# Side-chain replacements in a nanobody against a putative antidote protein

A helical methionine near the start of the target chain lay against four side chains of the starting nanobody. The target was a putative addiction module antidote protein from Cyanobacteriota, and the site was mostly helical. All structures and binding outcomes here came from a model, and none was measured.

Target sequence: MKLKDMQETLEHELQDPEYAAMYLNDALHDGSPEEFLLALKNIIRATQGMSQVASQTELGRESLYKAFSESGNPHFLTVHKVISALGFQFAIAPASEGEPPA

Starting nanobody: EVQLQESGGGLVQAGGSLRLSCAASGSTFRVGPVGWYRQAPGKQREVVAVILPYGRTNYVDSVKGRFTISRDNAKNTVYLQMNSLKPEDTAVYYCNVNTGVGSPDGEWGKGTLVTVSS

The two are predicted to dock like this:
């Protein structure tokens, strides 16, 4: 494996839907909200591209770019549309009774 | 934009060990790959090790078994443990992180010098 283009390496791995799901869930559960949104952007870029996701969600391309920028704050309904367009769904579990893994 | 600070370089005898650190500022560290690169005098910068989100690692062949890359997401820090150092490991070592925002080539640190004497 060439190590020169680390972002390209990540985007190659994100082609695997199982890795993409684990990546996104790690950002969702253990990351910040900003990290979750950026993880979504990385998956969009790796798979369908911003234009196709904008078309599927009926969002403007520039609106989608702004929503997932470093300073973006998209509405939850926008995030939900994007998750669905990528072929994922949210699953809700109770936060807490068990001890977290170390 | 993420800013990076390398530390831990220095002069060490062949066979010795050093641990480099790369501390990142910013909240987006977890989602980007991080790499250690090195540049020896008169040579092009080359990749040494990469760690992806979720912990997958890869190394250039010349350091496999001797160097270990790791990350501590709570501290926004990536490490390079360098064991069994050889004179050919002498270089300025740089870290790079790329989160998919900001600069297209990712963000580079300023480098830390490692000198391995025989």
């Amino acid at each position: 494996m060439k190590l020169k283009d680390m972002q390209e390496t990540l985007e190659h791995e994100l082609q695997d839907p199982e890795y993409a799901a684990m990546y996104l869930n790690d950002a969702l559960h253990d990351g910040s909200p900003e990290e979750f949104l950026l993880a979504l952007k990385n998956i969009i870029r790796a798979t369908q591209g911003m234009s196709q996701v904008a078309s599927q969600t009926e969002l403007g391309r520039e609106s989608l770019y702004k929503a997932f920028s470093e300073s973006g704050n998209p509405h939850f309904l926008t995030v939900h549309k994007v998750i669905s367009a990528l072929g994922f769904q949210f699953a809700i579990a109770p936060a807490s009774e068990g001890e977290p893994p170390a | 934009e993420v800013q990076l600070q390398e530390s831990g370089g220095g002069l060490v005898q062949a066979g010795g060990s050093l641990r480099l650190s790369c501390a990142a500022s910013g909240s987006t560290f977890r989602v980007g790959p991080v790499g250690w690169y090195r540049q020896a005098p008169g040579k092009q910068r080359e990749v040494v090790a990469v760690i992806l989100p979720y912990g997958r690692t890869n190394y250039v062949d010349s350091v496999k078994g001797r160097f270990t890359i790791s990350r501590d997401n709570a501290k926004n820090t990536v490490y390079l443990q360098m064991n069994s150092l050889k004179p050919e490991d002498t270089a300025v070592y740089y870290c790079n992180v790329n989160t998919g925002v900001g600069s297209p080539d990712g963000e580079w640190g300023k480098g830390t010098l490692v000198t391995v004497s025989s």

Numbering ran sequentially along each chain, without an antibody scheme. All replacements were in the binder, and each mutant was compared with the baseline, the best design up to that point.

## Mutant 1

Val31Ser changed a CDR1 residue that touched target Tyr23, Glu35 and Ala39, and Leu52Tyr a CDR2 residue resting on target Thr9. Predicted binding was reduced, and the baseline stayed. The model could not place the mutant reliably, leaving the cause unresolved.

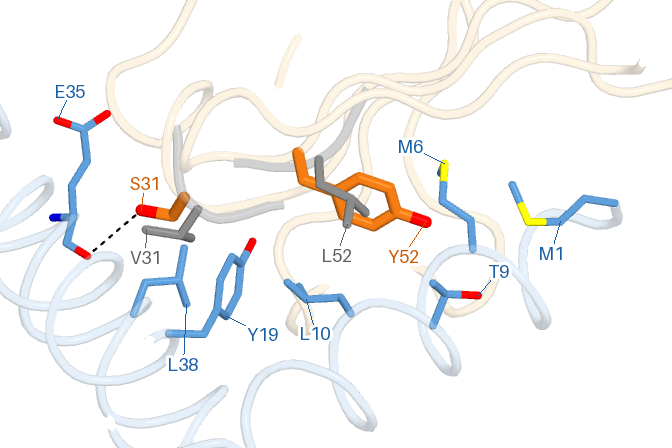
Val31Ser and Leu52Tyr with target Thr9 and Glu35, old side chains in gray, new ones in orange and target residues in blue. Dashes in these pictures mark polar contacts in a single prediction; the text follows the consensus of the predictions, so the two can differ.

## Mutant 2

Pro33Ala altered a CDR1 contact with target Met6 and Leu10, while Asn98Glu altered a CDR3 residue grazing target Met6 and Gln7. Predicted binding was essentially unchanged, so neither was kept. Ala33 lost Leu10, but Glu98 packed more closely against Met6 and Gln7, perhaps compensating.

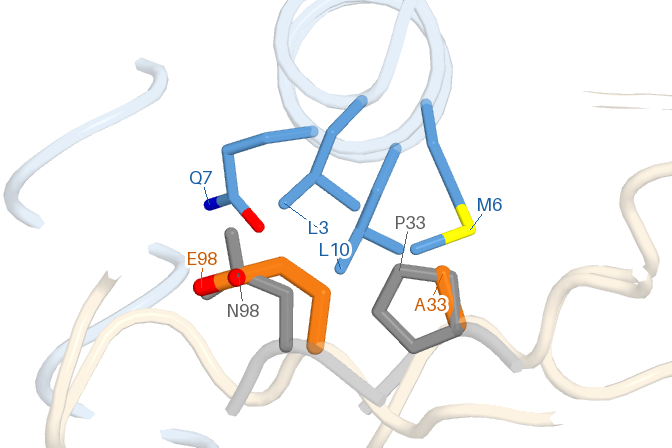
Pro33Ala and Asn98Glu with target Met6, Gln7 and Leu10.

## Mutant 3

Tyr54Phe (CDR2) was paired with Val101Ile (CDR3). The tyrosine had touched target Tyr19, Met22 and Asp26, and the valine target Leu38 and Lys41. Predicted affinity held level, and the baseline stood. Phe54 added target Tyr23, while Ile101 traded Lys41 for target Glu70. The tyrosine hydroxyl seemed dispensable.

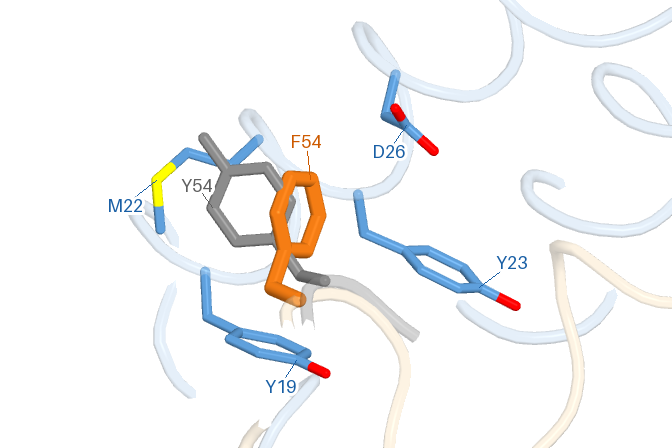
Tyr54Phe with target Tyr19, Met22, Tyr23 and Asp26.

## Mutant 4

Thr99Asn and Gly102Asp both lay in CDR3, where the threonine had a backbone hydrogen bond with target Asn42 and the glycine had no lasting contact. Predicted affinity increased, and this became the baseline. Asn99 kept the bond, both new residues touched target Leu38, and Asp102 formed a salt bridge with target Lys41. That charge pairing plausibly helped.

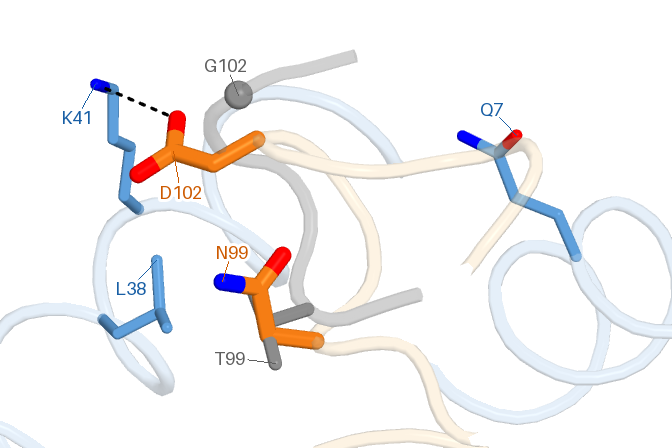
Thr99Asn and Gly102Asp with target Leu38 and Lys41.

## Mutant 5

Thr28Asp and Gly35Lys put charges into CDR1, at residues that had leaned on target Leu38 and brushed target Met6, respectively. The mutant was far less likely to bind, by the model, and was dropped. No dependable pose emerged. Either charge may have been ill suited to its nonpolar neighbor.

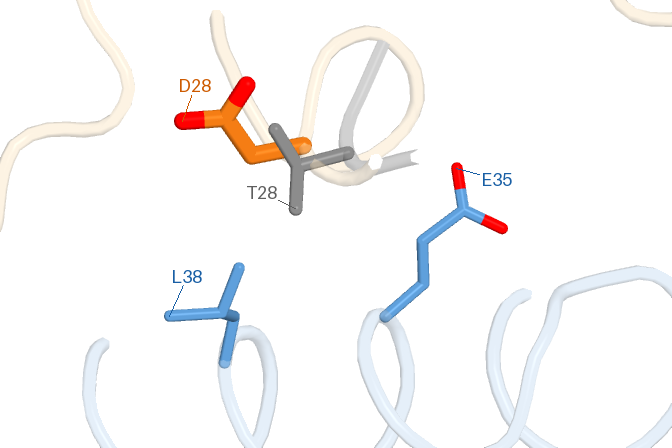
Thr28Asp with target Glu35 and Leu38.

## Mutant 6

Pro53Asp changed a CDR2 residue that lay against target Tyr23 and had a backbone hydrogen bond with target Tyr19. Asn99Leu changed one touching target Leu38 and Asn42. Predicted affinity decreased sharply, and both were discarded. The pose was uncertain, so a poor fit of aspartate beside the aromatic rings remained only a guess.

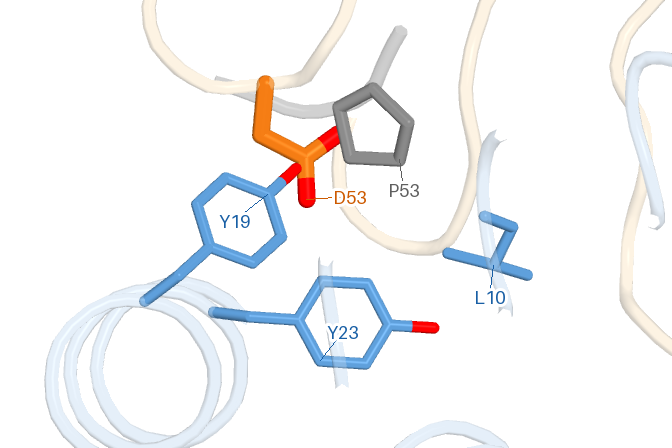
Pro53Asp with target Leu10, Tyr19 and Tyr23.

## Mutant 7

Ser27Lys, Tyr54Leu and Asn98His came together. In the baseline, the serine skimmed target Glu35, the tyrosine touched target Met22 and Asp26, and the asparagine grazed target Met6. Predicted binding improved, and all three were carried forward. Lys27 found no steady partner and His98 made only light contact, whereas Leu54 also reached target Tyr19 and Tyr23. Leucine may have fitted this largely nonpolar patch better, though it was not tested alone.

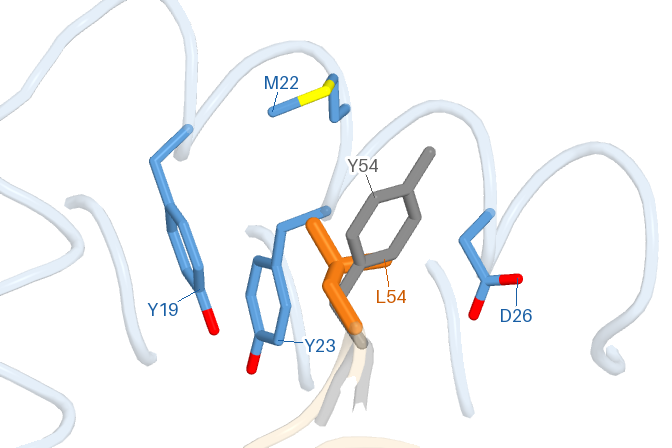
Tyr54Leu with target Tyr19, Met22, Tyr23 and Asp26.

## Mutant 8

Arg30Ser removed a CDR1 side chain that formed a salt bridge with target Asp26 and a hydrogen bond to the backbone of target Asp30. Gly35Val enlarged a residue near target Met6. By the model, this mutant was less likely to bind, and it was set aside. Ser30 only skimmed the acidic patch, and binder Pro33 and Tyr37 lost Met6. Either loss could have mattered.

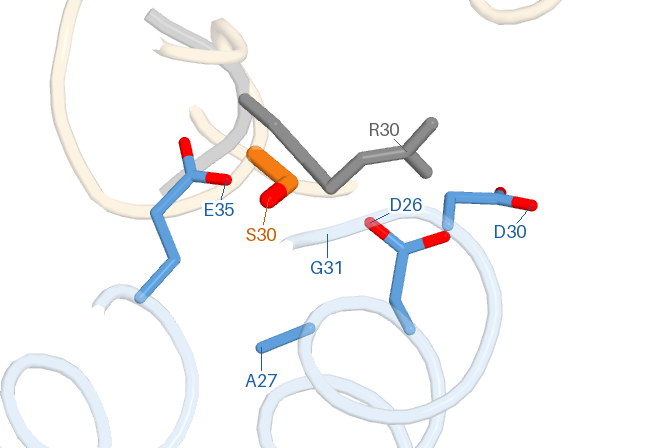
Arg30Ser with target Asp26, Asp30 and Glu35.

## Mutant 9

Arg30Ser returned with Asp102Leu, changing the partners of target Asp26 and Lys41, respectively. Predicted affinity decreased, leaving the baseline in place. Ser30 hydrogen-bonded to target Glu35, and Leu102 only brushed target Glu70. Both salt bridges were gone, which probably explained the decline.

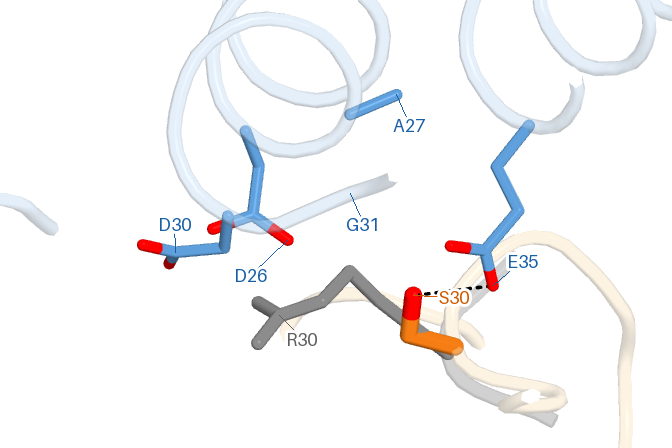
Arg30Ser with target Asp26, Gly31 and Glu35.

## Mutant 10

Pro33Tyr enlarged a residue resting on target Met6, and Leu54Tyr restored the original residue where leucine touched target Tyr19, Met22, Tyr23 and Asp26. Predicted binding was greatly reduced, and the pair was rejected. Tyr33 gained contacts, including hydrogen bonds to the backbone of target Leu3 and Gln7, but Tyr54 lost Tyr23 and Asp26. Since earlier baselines had tolerated Tyr54, crowding by Tyr33 was a reasonable suspect.

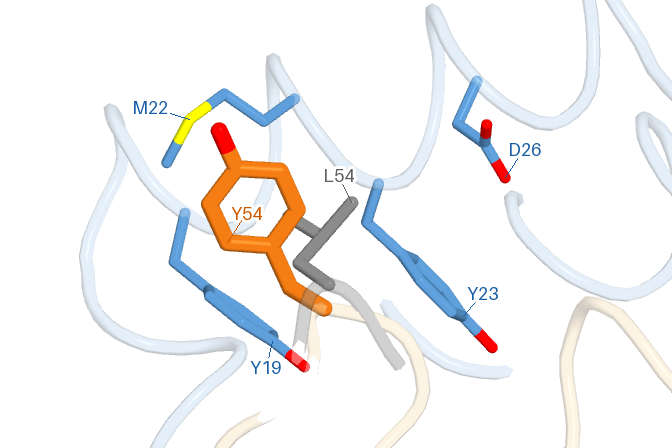
Leu54Tyr with target Tyr19, Met22, Tyr23 and Asp26.

## Mutant 11

Thr28Phe replaced a residue now only grazing target Glu35, and Val101Pro one that contacted target Lys41, Asn42 and Arg45. The model rated this mutant more likely to bind, making it the baseline. Phe28 spread across target Glu34, Glu35, Leu38 and Glu70. Pro101 had a backbone hydrogen bond with Lys41 and touched target Ser69 and Glu70. The broad ring may have buried more surface, and proline may have stiffened CDR3.

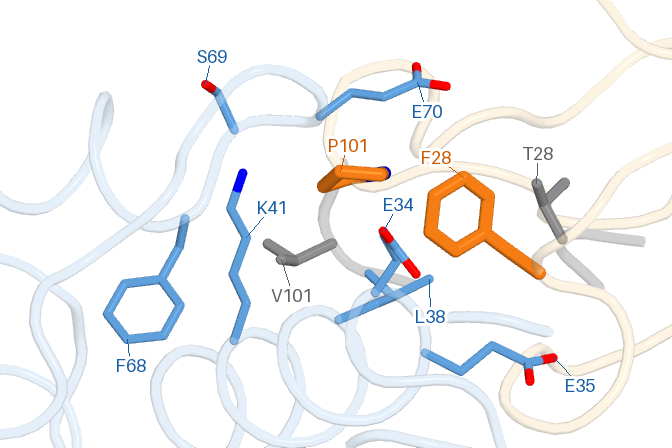
Thr28Phe and Val101Pro with target Glu35, Leu38, Lys41 and Glu70, the old binder laid onto the new pose.

## Mutant 12

Tyr59Gly (CDR2) and Gly106Leu (CDR3) changed residues in faint contact with target Leu3 and Met6, respectively. Predicted binding stayed about the same, as did the baseline. Neither new residue held a contact, suggesting that both positions were peripheral.

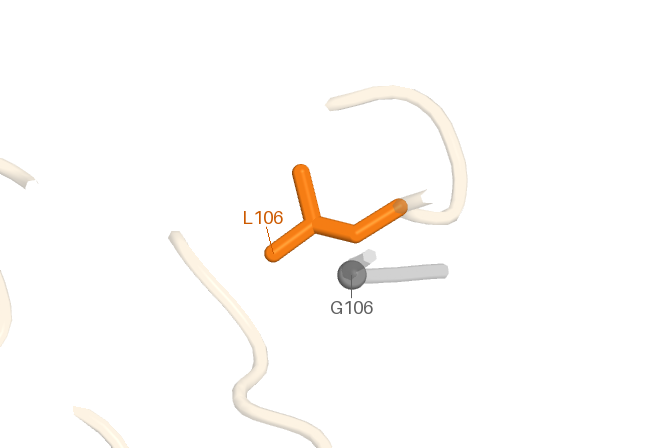
Gly106Leu, with the old binder laid onto the new pose and no target residue near enough to draw.

## Mutant 13

Phe29Leu altered a CDR1 residue that brushed target Glu35, and Pro53Ala the contact with target Tyr19 and Tyr23. Predicted binding was reduced, and neither was retained. Leu29 settled against target Glu35 and Leu38, and Ala53 kept both tyrosines. However, binder Phe28 lost target Glu34, Glu35 and Leu38, so a rearranged CDR1 may have been the cost.

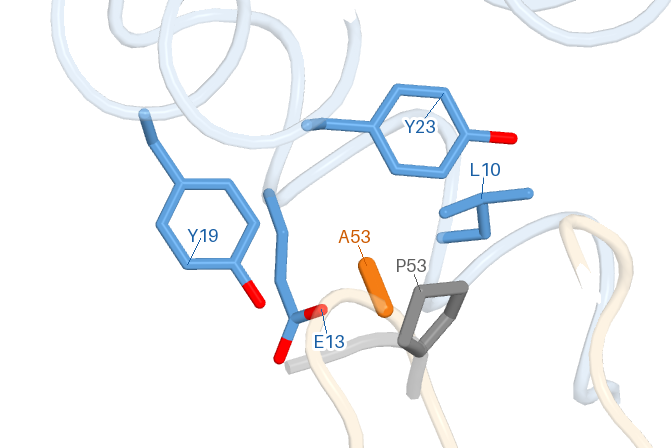
Pro53Ala with target Tyr19 and Tyr23.

## Mutant 14

Phe28Leu replaced the ring covering target Glu34, Glu35, Leu38 and Glu70, while Pro33Leu changed the contact with target Met6 and Leu10. Predicted affinity fell, so the baseline remained. Leu28 lost Glu70, and binder Glu1 sat near that like charge. Leu33 added target Thr9, but binder Val31 and Leu52 each lost a contact, possibly displaced by the extra bulk.

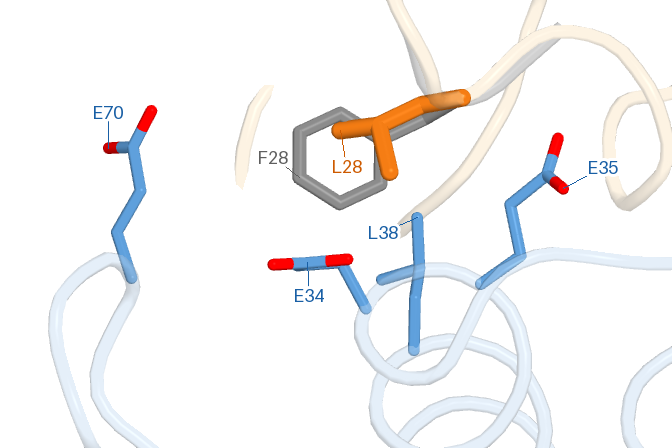
Phe28Leu with target Glu34, Glu35, Leu38 and Glu70.

## Mutant 15

Pro33Ser and Leu52Arg changed two residues that shared target Leu10, with the leucine also touching target Thr9 and Glu13. The mutant was less likely to bind, by the model, and went no further. Arg52 formed a salt bridge with Glu13, but both positions let go of Leu10. The charge pair apparently did not repay the lost nonpolar packing.

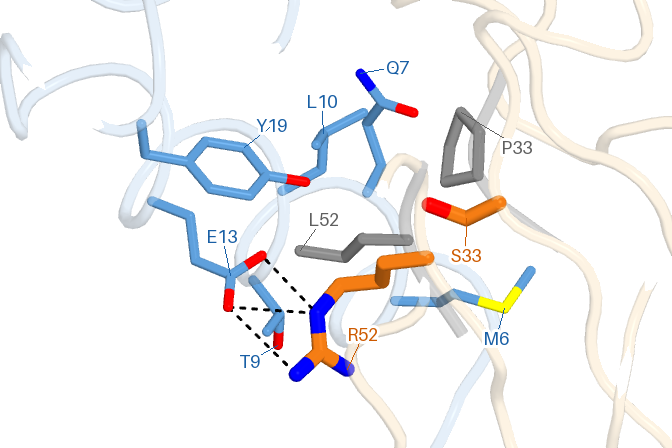
Pro33Ser and Leu52Arg with target Met6, Leu10 and Glu13.

## Mutant 16

Gly32Ser changed a CDR1 residue with no regular partner, and Asn58Leu a CDR2 residue touching target Leu3. Predicted binding improved, and the mutant became the baseline. Ser32 grazed target Leu38, Leu58 lay against target Met1 and Thr9, and binder Asp102 gained a salt bridge with target Arg45. The packing on methionine and the added charge pair may both have contributed.

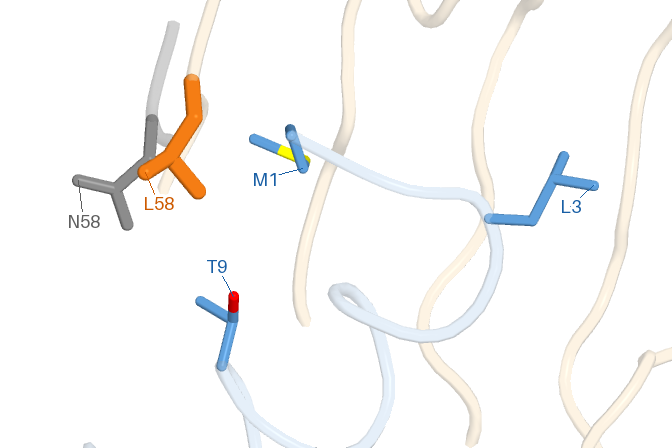
Asn58Leu with target Met1, Leu3 and Thr9.

## Mutant 17

Leu58Tyr replaced the contact with target Met1 and Thr9, and Asp102Glu lengthened the partner of target Lys41 and Arg45. Predicted affinity showed no clear change, and the baseline was kept. Tyr58 exchanged Met1 for target Leu3 and hydrogen-bonded to target Glu13, while Glu102 paired only with Lys41. Gains and losses may have canceled.

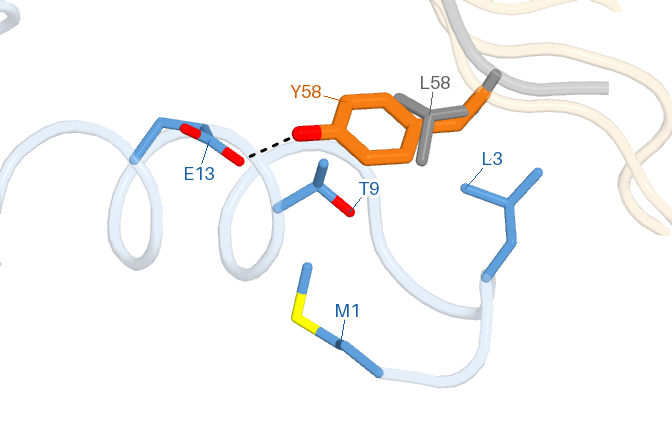
Leu58Tyr with target Met1, Leu3, Thr9 and Glu13.

## What the predictions favored

Mutant 16 was the best overall, with predicted binding far improved over the start, although confidence in its interface was only moderate. It carried Ser27Lys, Thr28Phe, Gly32Ser, Tyr54Leu, Asn58Leu, Asn98His, Thr99Asn, Val101Pro and Gly102Asp.

Final nanobody: EVQLQESGGGLVQAGGSLRLSCAASGKFFRVSPVGWYRQAPGKQREVVAVILPLGRTLYVDSVKGRFTISRDNAKNTVYLQMNSLKPEDTAVYYCNVHNGPDSPDGEWGKGTLVTVSS

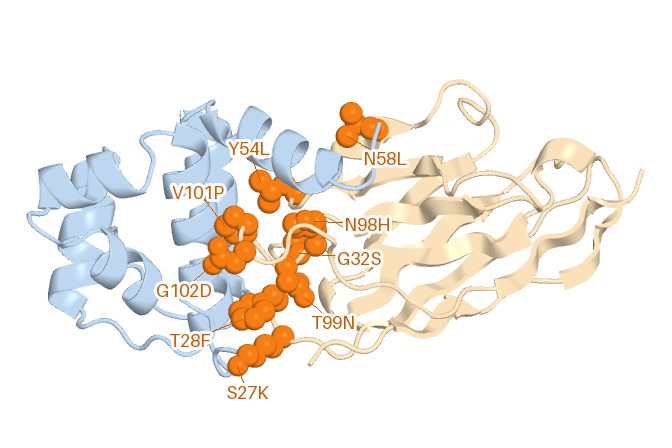
The final complex, with the target pale blue, the binder pale orange and side chains that differ from the start as orange spheres.

Because replacements always came in groups, individual preferences remained inferences. The predictions favored a compact nonpolar center: binder Pro33 and Leu52 on target Leu10, Pro33 and framework Tyr37 on target Met6, and Val31, Pro53 and Leu54 around target Tyr23. At the edges, they favored an aromatic ring at binder position 28 over target Leu38, and leucine or tyrosine at 58 beside target Thr9.

Around this center, the models favored complementary charges: binder Arg30 facing target Asp26 and Asp30, binder Arg56 facing target Glu13, and an acid at binder position 102 facing target Lys41. They argued against removing Arg30, enlarging Pro33, or putting charges at the binder's packing positions 28, 52 and 53.